Client: The target is a DUF4489 domain-containing protein from an unclassified Clostridium.

Its sequence: MVQLPLVPGVPGIPITVAKVVVNTSCLHDPQIKLEFVMNIDIPANVTITNLTFQAFKFCNNMCKKTPVGPPWYFKNKFMAETNAIFSFFVYDCDISESKCCTYIVEATPYS

The starting design, an 83-residue minibinder: MEIEYRYEAFDDDRRLEIELNFPNYRVKVEFRIGKDGGRWYLRFRKRTFRKDKDEFINELYLYIYGDGTLEELEEFMREMISQ

Here is the predicted structure of the unmutated complex.
């Protein structure tokens, strides 16, 4: 991750950390579970107190992304060099008629 | 980019593994179709590694359950690969 200056109380630039295109048009009443695992490495000279992860989907080539599940927080309490494996999962039970959706996970840094 | 793949099929189990070798990254994609509690499912797994040290970066799983058949899940798998 390229370091950017962070303003306390102001979200940093979201980074897309995962993406998959899913076409369920050939499936009847599909149920989708998405699970994400990331190797987080925060150098000691980077001021990040929180990484917020949020899954989204875009369906039918729409520009507006829709959140899937809740936000998930990785909190960096000690401001020292941090190396960790972080994981979470979400379910998508909101099946659209188009059934062609792109799922992404964004990570947003905070200071 | 170099592509390698392996496909296996047994009774109620189908497995496809794909390895994509980019200049700086290795991406391993795995599909598994199986049966759990009388229902067919598909698991997609994509792992990304930094190539020069084979260092793990991230992993995405996608599980799909439905009232579908093995044939429908195989079609779904083929469509995902063609993307």
């Amino acid at each position: 991750m390229v370091q950017l200056p962070l303003v306390p109380g102001v979200p940093g630039i979201p980074i897309t950390v995962a993406k998959v295109v899913v076409n369920t048009s050939c499936l009847h009443d599909p149920q989708i579970k998405l699970e994400f695992v990331m190797n987080i490495d925060i150098p000691a000279n980077v001021t990040i107190t929180n990484l917020t992860f949020q899954a989204f989907k875009f369906c039918n080539n729409m520009c507006k992304k829709t959140p899937v599940g809740p936000p998930w927080y990785f909190k960096n309490k000690f401001m020292a060099e941090t190396n960790a494996i972080f994981s979470f999962f979400v379910y998508d039970c909101d099946i659209s008629e188009s059934k062609c959706c792109t799922y992404i996970v964004e990570a947003t840094p905070y200071s | 980019m170099e592509i390698e793949y392996r496909y296996e099929a047994f009774d109620d189990d189908r497995r496809l593994e794909i390895e994509l070798n980019f200049p700086n990254y290795r991406v391993k994609v795995e599909f598994r179709i199986g049966k759990d509690g009388g229902r067919w499912y598909l698991r997609f797994r994509k792992r990304t590694f930094r190539k020069d040290k084979d260092e793990f970066i991230n992993e995405l799983y996608l599980y799909i359950y439905g009232d579908g058949t093995l044939e429908e899940l195989e079609e779904f798998m083929r469509e995902m690969i063609s993307q």

How does it sit?

Consultant: The structures and binding effects are all predictions, not measurements, and may be mistaken. The binder's fifth strand pairs with the target strand running from Gln31 to Asn39 through backbone hydrogen bonds. Binder Phe44, Leu60 and Leu62 cover a hydrophobic patch around target Val20, while the helix rests near target Cys26 and Leu27. Each round is compared with the parent, the best design so far, and its substitutions carry forward only if it improves on that parent.

Client: Binder Leu60 contacts target Ala18, Val20 and Leu34, and binder Asp67 shares a backbone bond with target His28. Briefly, what do leucine 60 to threonine and aspartate 67 to leucine do to binding?

Consultant: They are predicted to impair it. Thr60 meets target Phe36 instead, and Leu67 trades the bond for contact with target Leu27. A small polar residue may suit the hydrophobic patch poorly, though either substitution could be responsible.

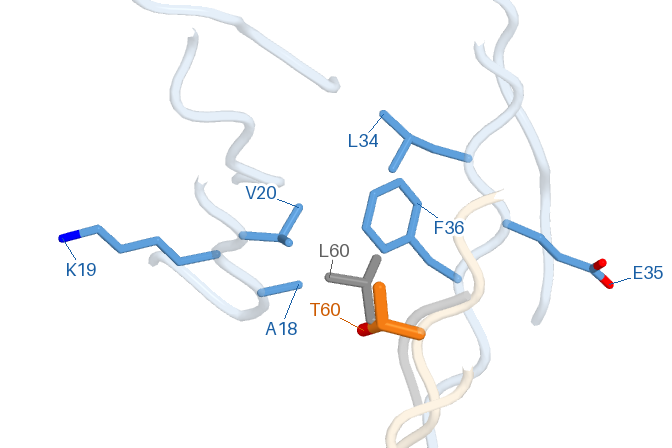
Leucine 60 to threonine, old side chain gray and new orange, with target residues including Ala18, Val20, Leu34 and Phe36 in blue. Here and below, any dashes link polar atoms that lie close in one sampled model; a bond that most other predictions lack is treated as absent in the text.

Client: Binder Arg39 grazes target Gln31, while Lys46 and Ile57 bond to the backbones of target Lys19 and Asn39. Should arginine 39 to tyrosine, lysine 46 to serine and isoleucine 57 to valine be avoided?

Consultant: Not necessarily; the prediction is neutral. Tyr39 and Ser46 make no lasting contact, and Val57 keeps the strand pairing. The Lys46 bond seems dispensable.

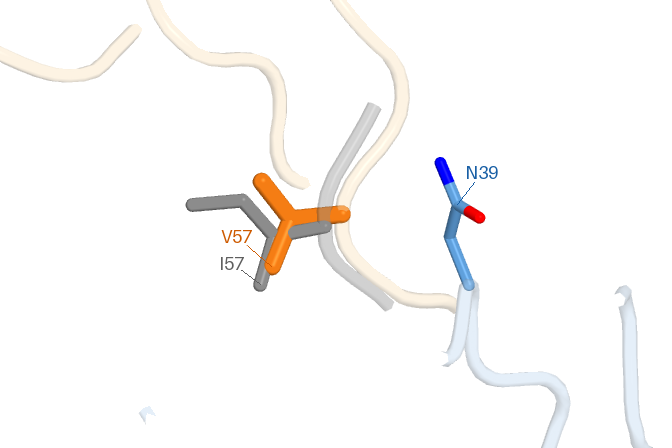
Isoleucine 57 to valine, beside target Asn39.

Client: Binder Leu60 covers the patch, Leu62 touches target Val22, and Glu75 touches target Cys26. Good or bad for binding: leucine 60 to valine, leucine 62 to isoleucine and glutamate 75 to methionine?

Consultant: Neither, as modelled. Val60 only skims the patch, Ile62 reaches target Val20, Val22 and Leu34, and Met75 stays on target Cys26. The broader coverage at 62 may offset the shorter side chain at 60.

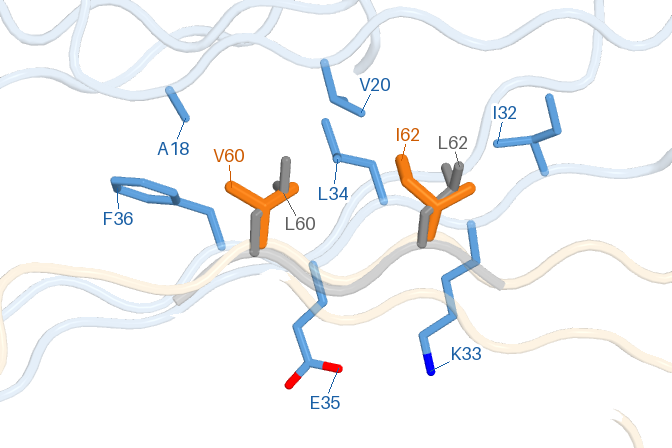
Leucine 60 to valine and leucine 62 to isoleucine, near target Ala18, Val20 and Leu34.

Client: Binder Lys46 and Asp67 bond to target Lys19 and His28, with Asp67 near the similarly charged target Asp29. In brief, how do lysine 46 to isoleucine and aspartate 67 to lysine affect binding?

Consultant: They impair predicted binding. Ile46 loses contact, while Lys67 keeps its backbone bond and leans on target His28. The contacts don't explain the drop, since losing the Lys46 bond is tolerated with serine.

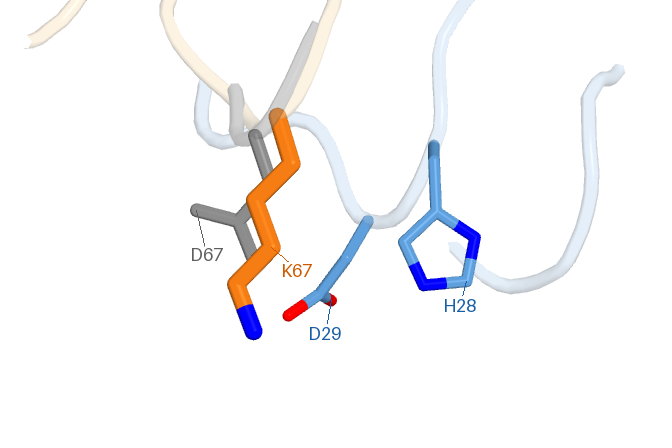
Aspartate 67 to lysine, beside target His28 and Asp29.

Client: On the binder's helix, Glu75 touches target Cys26, and Glu79 brushes target Asn23 and Cys26. Should I avoid glutamate 75 to aspartate with glutamate 79 to aspartate?

Consultant: Not necessarily; computed binding is about the same. Neither shorter side chain holds a contact, suggesting that these glutamates contribute little.

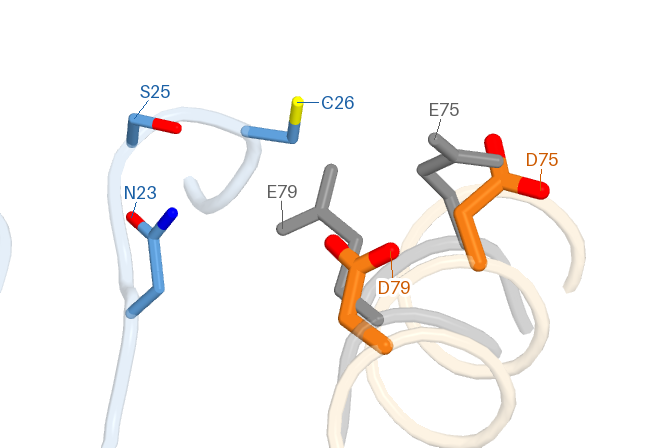
Glutamate 75 to aspartate and glutamate 79 to aspartate, with target Asn23, Ser25 and Cys26.

Client: Binder Phe56 lies against target Val37, Asn39 and Ile85, Tyr61 pairs with target Glu35, and Glu72 grazes target Cys26 and Leu27. Good or bad: phenylalanine 56 to methionine, tyrosine 61 to phenylalanine and glutamate 72 to aspartate?

Consultant: Neither good nor bad in the prediction. Met56 loses the ring's packing but keeps a backbone bond to target Asn39, and the other two retain their contacts. Neither the ring at 56 nor the hydroxyl at 61 appears essential.

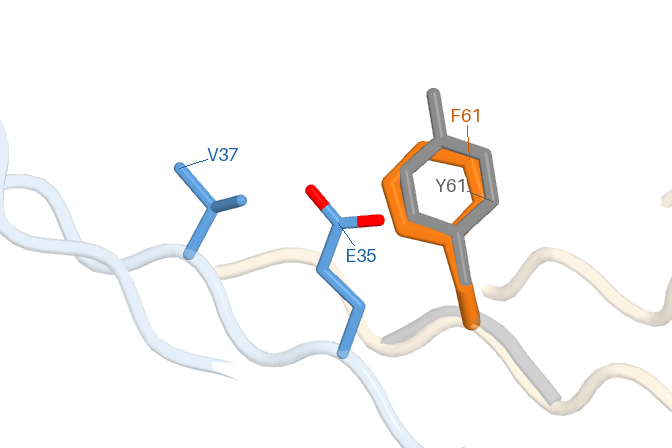
Tyrosine 61 to phenylalanine, beside target Glu35 and Val37.

Client: Binder Leu60 and Leu62 cover the patch, and Tyr65 pairs with target Gln31. Briefly, what about leucine 60 to arginine, leucine 62 to proline and tyrosine 65 to lysine?

Consultant: They impair predicted binding severely. No reliable bound arrangement emerges, so the new contacts are unknown. Arginine would put a charge among hydrophobic residues, and proline tends to disrupt strands; either could plausibly undo the interface.

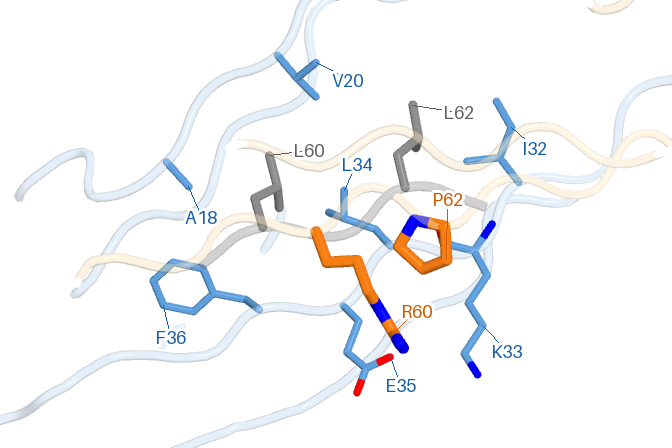
Leucine 60 to arginine and leucine 62 to proline, overlaid on the parent's pose near target Val20, Ile32 and Leu34.

Client: Binder Glu59 pairs with and touches target Val37, Glu72 grazes target Cys26 and Leu27, and Phe76 contacts target Val22, Asn23 and Leu27. Should glutamate 59 to serine, glutamate 72 to aspartate and phenylalanine 76 to tyrosine be avoided?

Consultant: As a set, yes; modelled binding drops. Ser59 keeps only its backbone bond, and Asp72 changes little. Tyr76 bonds to the backbone of target Asn23 but leaves Val22 and Leu27, and binder Asn58 loses its bond to target Val17. The new bond may not repay those losses.

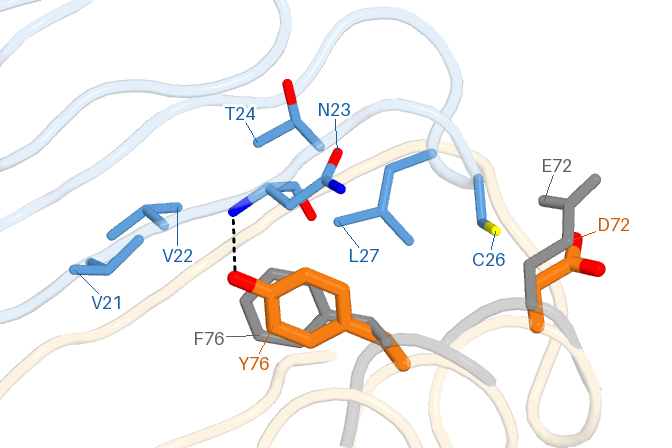
Phenylalanine 76 to tyrosine and glutamate 72 to aspartate, near target Val22, Asn23, Cys26 and Leu27.

Client: Binder Asp67 bonds to target His28, Glu75 touches target Cys26, and Met80 skims target Val20 and Val21. Good or bad: aspartate 67 to asparagine, glutamate 75 to histidine and methionine 80 to serine?

Consultant: Neither, by prediction. Asn67 touches target His28 without the bond, His75 stays on target Cys26, and Ser80 has no stable contact. These positions seem fairly tolerant.

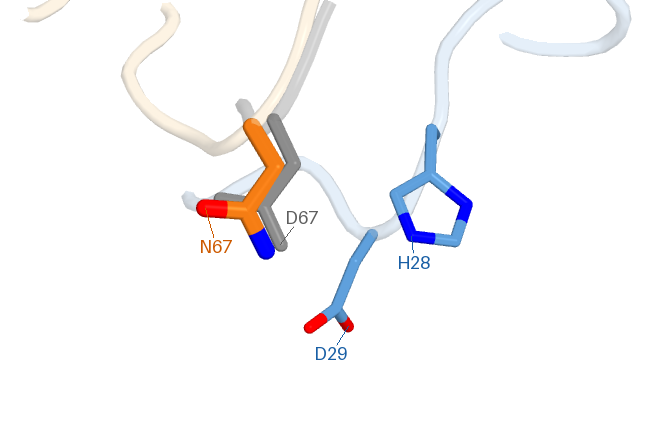
Aspartate 67 to asparagine, beside target His28 and Asp29.

Client: Binder Phe56 covers target Val37, Asn39 and Ile85, while Glu72 just reaches target Cys26 and Leu27. In short, what comes of phenylalanine 56 to proline with glutamate 72 to aspartate?

Consultant: No real effect on computed binding. Pro56 merely brushes target Asn39, and Asp72 keeps its light contacts. This end of the binder strand probably carries little load.

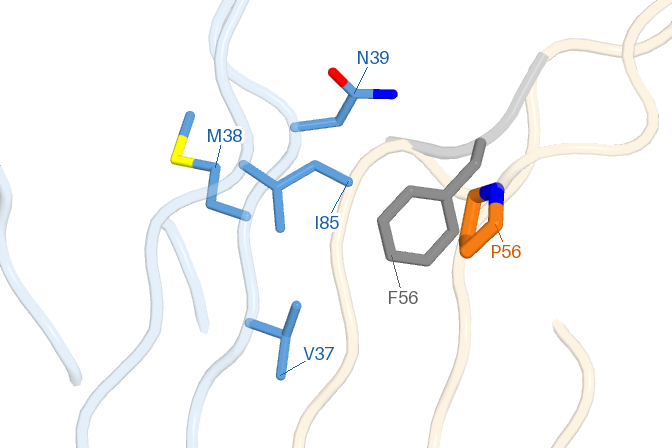
Phenylalanine 56 to proline, near target Val37, Asn39 and Ile85.

Client: Binder Tyr61 and Tyr63 pair with and rest on target Glu35 and Lys33, respectively. Should tyrosine 61 to valine and tyrosine 63 to leucine be avoided?

Consultant: Not necessarily; they are expected to be neutral. Both backbone bonds survive. Leu63 no longer rests on target Lys33, while binder Leu62 and Ile64 gain contact with target Ile32. The pairing apparently needs neither ring.

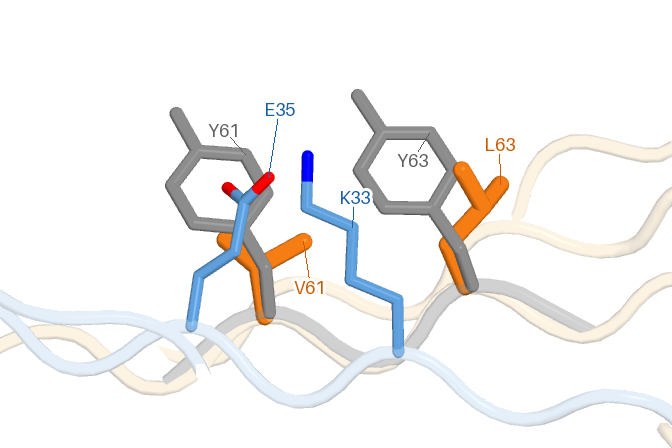
Tyrosine 61 to valine and tyrosine 63 to leucine, beside target Lys33 and Glu35.

Client: Binder Tyr61 rests on target Glu35, and Phe76 on target Val22, Asn23 and Leu27. Good or bad: tyrosine 61 to valine with phenylalanine 76 to valine?

Consultant: Good, with a large predicted gain, and this becomes the parent. Val61 keeps just its backbone bond, and Val76 touches only target Leu27. Binder Leu62 shifts from target Val22 to Val20, Ile64 picks up target Val22, and Tyr63 adds target Glu35. A smaller residue at 76 may let its neighbours settle better. Val61 is neutral alongside Leu63, which points toward Val76, but neither substitution appears alone.

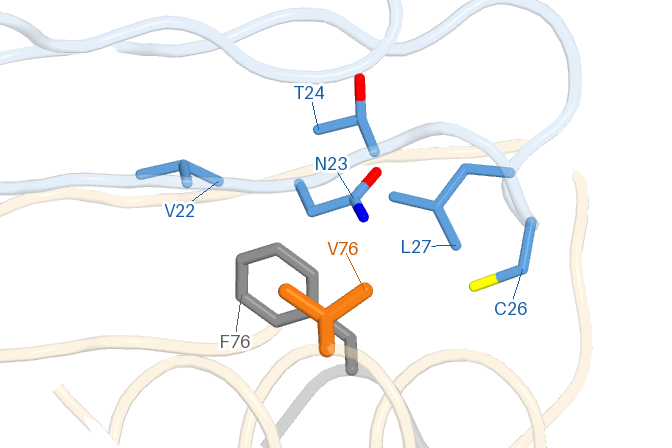
Phenylalanine 76 to valine, near target Val22, Asn23 and Leu27.

Client: In this parent, Asn58 bonds to the backbone of target Val17 and touches target Phe36 and Met38. Binder Glu79 bonds to target Asn23, and Gln83 touches target Val21. Briefly, what do asparagine 58 to tyrosine, glutamate 79 to histidine and glutamine 83 to asparagine do?

Consultant: They leave predicted binding about the same. All three keep their packing partners, but the hydrogen bonds at 58 and 79 disappear. The contacts don't show what, if anything, compensates.

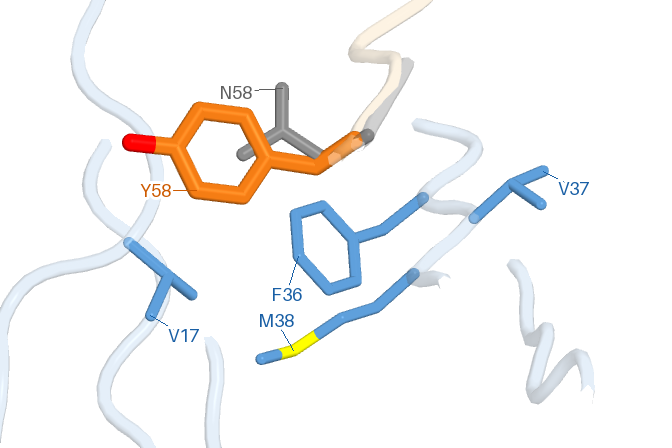
Asparagine 58 to tyrosine, near target Val17, Phe36 and Met38.

Client: Binder Asp13 has no regular target contact, while Arg39 and Glu79 bond to target Gln31 and Asn23. Should aspartate 13 to arginine, arginine 39 to histidine and glutamate 79 to isoleucine be avoided?

Consultant: No, they boost predicted binding, and all three join the parent. Arg13 and His39 make no lasting contact, and Ile79 lies against target Asn23 without a bond. Binder Leu62 and Ile64 actually lose some packing, so the contacts don't explain the gain. A less negative binder or a more hydrophobic helix face might help.

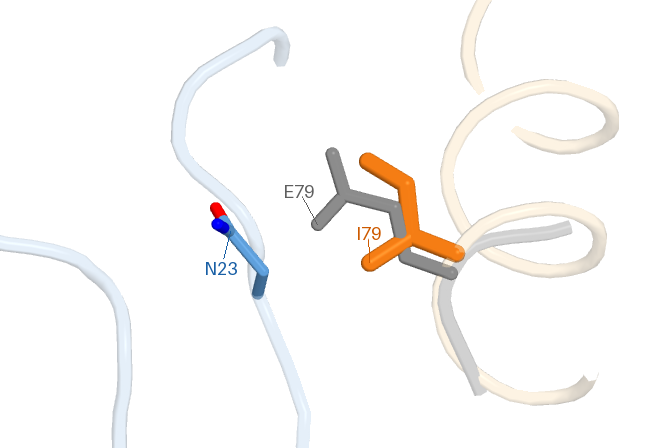
Glutamate 79 to isoleucine, beside target Asn23.

Client: Binder Asn58 bonds to target Val17, Tyr65 pairs with target Gln31, and Asp67 now only grazes target His28. Good or bad: asparagine 58 to tyrosine, tyrosine 65 to serine and aspartate 67 to lysine?

Consultant: Bad for modelled binding. Tyr58 loses the bond but stays on target Phe36 and Met38, Ser65 keeps the pairing, and Lys67 gains a backbone bond and packing with target His28. Both rounds with Lys67 fare worse, making it a suspect alongside Tyr58.

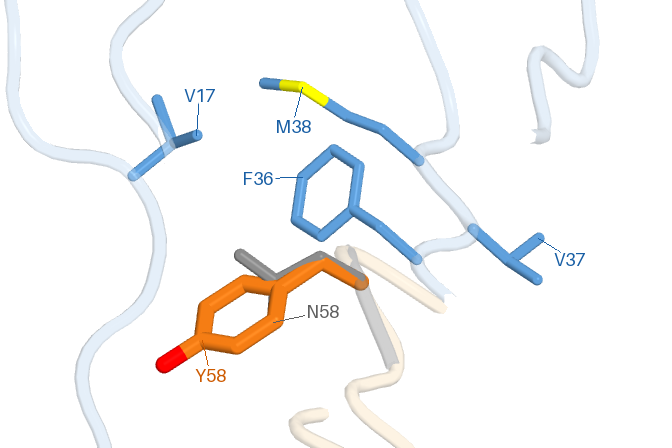
Asparagine 58 to tyrosine, with target Val17, Phe36, Val37 and Met38.

Client: Binder Thr48 has no stable target contact, and Tyr65 pairs with target Gln31. In brief, how do threonine 48 to arginine and tyrosine 65 to serine affect binding?

Consultant: No appreciable effect is predicted. Arg48 finds no partner, and Ser65 keeps the backbone bond, which presumably needs no ring. That makes Ser65 a less likely cause of the previous drop.

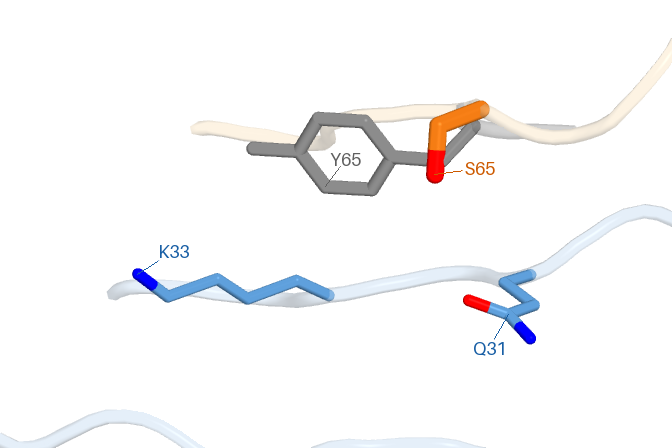
Tyrosine 65 to serine, near target Gln31 and Lys33.

Client: Binder Lys46 now just brushes target Lys19, Ile57 pairs with target Asn39, and Asn58 bonds to target Val17. Should I avoid lysine 46 to isoleucine, isoleucine 57 to valine and asparagine 58 to tyrosine?

Consultant: Together, yes; computed binding drops sharply. Ile46 loses contact, Val57 stays paired, and Tyr58 gives up its bond while adding contact with target Ala18. Binder Leu62 also leaves target Leu34. The bulky ring may disturb nearby packing, though Ile46, present in an earlier drop too, could contribute.

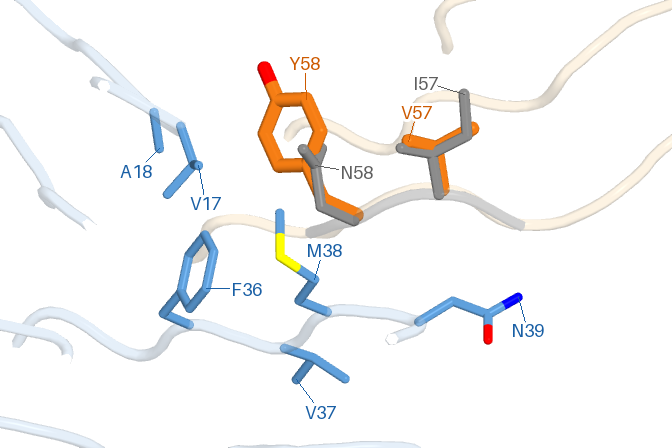
Asparagine 58 to tyrosine and isoleucine 57 to valine, near target Val17, Ala18, Phe36 and Asn39.

Client: Binder Lys46 brushes target Lys19, Glu59 pairs with target Val37, and Val76 touches target Leu27. Good or bad: lysine 46 to aspartate, glutamate 59 to threonine and valine 76 to histidine?

Consultant: Very bad in the prediction, with no dependable placement on the target. A larger, polar histidine may fit poorly against target Leu27, but without contacts to inspect, the cause stays uncertain.

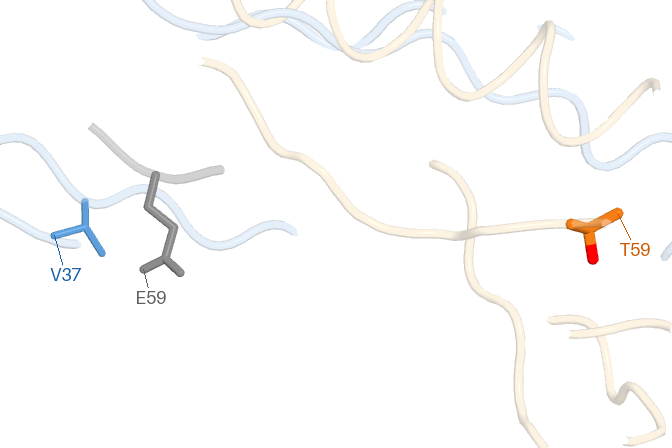
Glutamate 59 to threonine, overlaid on the parent's pose beside target Val37.

Client: Binder Asn58 bonds to target Val17, and Gln83 touches target Val21. Briefly, what about asparagine 58 to tyrosine with glutamine 83 to asparagine?

Consultant: They impair expected binding. Tyr58 contacts target Ala18, Phe36 and Met38 without the bond, and Asn83 stays on target Val21. The missing bond may matter, but the same pair is neutral alongside His79 in the previous parent, so any cost seems to depend on context.

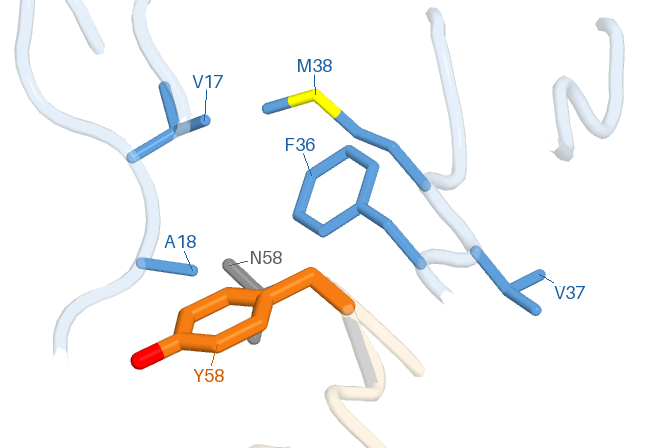
Asparagine 58 to tyrosine, beside target Val17, Ala18, Phe36 and Met38.

Client: Which design comes out best overall?

Consultant: The current parent: MEIEYRYEAFDDRRRLEIELNFPNYRVKVEFRIGKDGGHWYLRFRKRTFRKDKDEFINELVLYIYGDGTLEELEEVMRIMISQ

It carries aspartate 13 to arginine, arginine 39 to histidine, tyrosine 61 to valine, phenylalanine 76 to valine and glutamate 79 to isoleucine. It is predicted to bind far better than the starting design, and its interface is modelled with confidence.

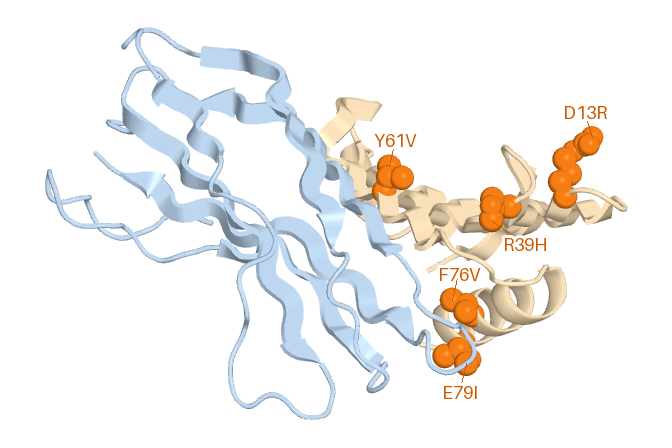
The whole final complex, target pale blue and binder pale orange, with side chains that differ from the start as orange spheres.

Client: So what does this target want from a binder?

Consultant: The predictions favor an intact strand whose positions 57, 59, 61, 63 and 65 pair with target Asn39, Val37, Glu35, Lys33 and Gln31. These are backbone bonds, and smaller side chains are tolerated at 57, 61, 63 and 65. Between them, the favored residues are hydrophobic at 60 and 62, covering target Ala18, Val20, Ile32 and Leu34, and asparagine at 58, bonding to target Val17. Binder Phe44 also covers target Val20, though no round tests it.

On the helix, the predictions favor a small hydrophobic valine at 76 against target Leu27 and isoleucine at 79 against target Asn23, although each arrives with other substitutions. Binder positions 56 and 75 appear forgiving.

They disfavor combinations that put a polar or charged residue at 60, proline at 62, a polar ring at 76, isoleucine at 46, lysine or leucine at 67 or, usually, tyrosine at 58.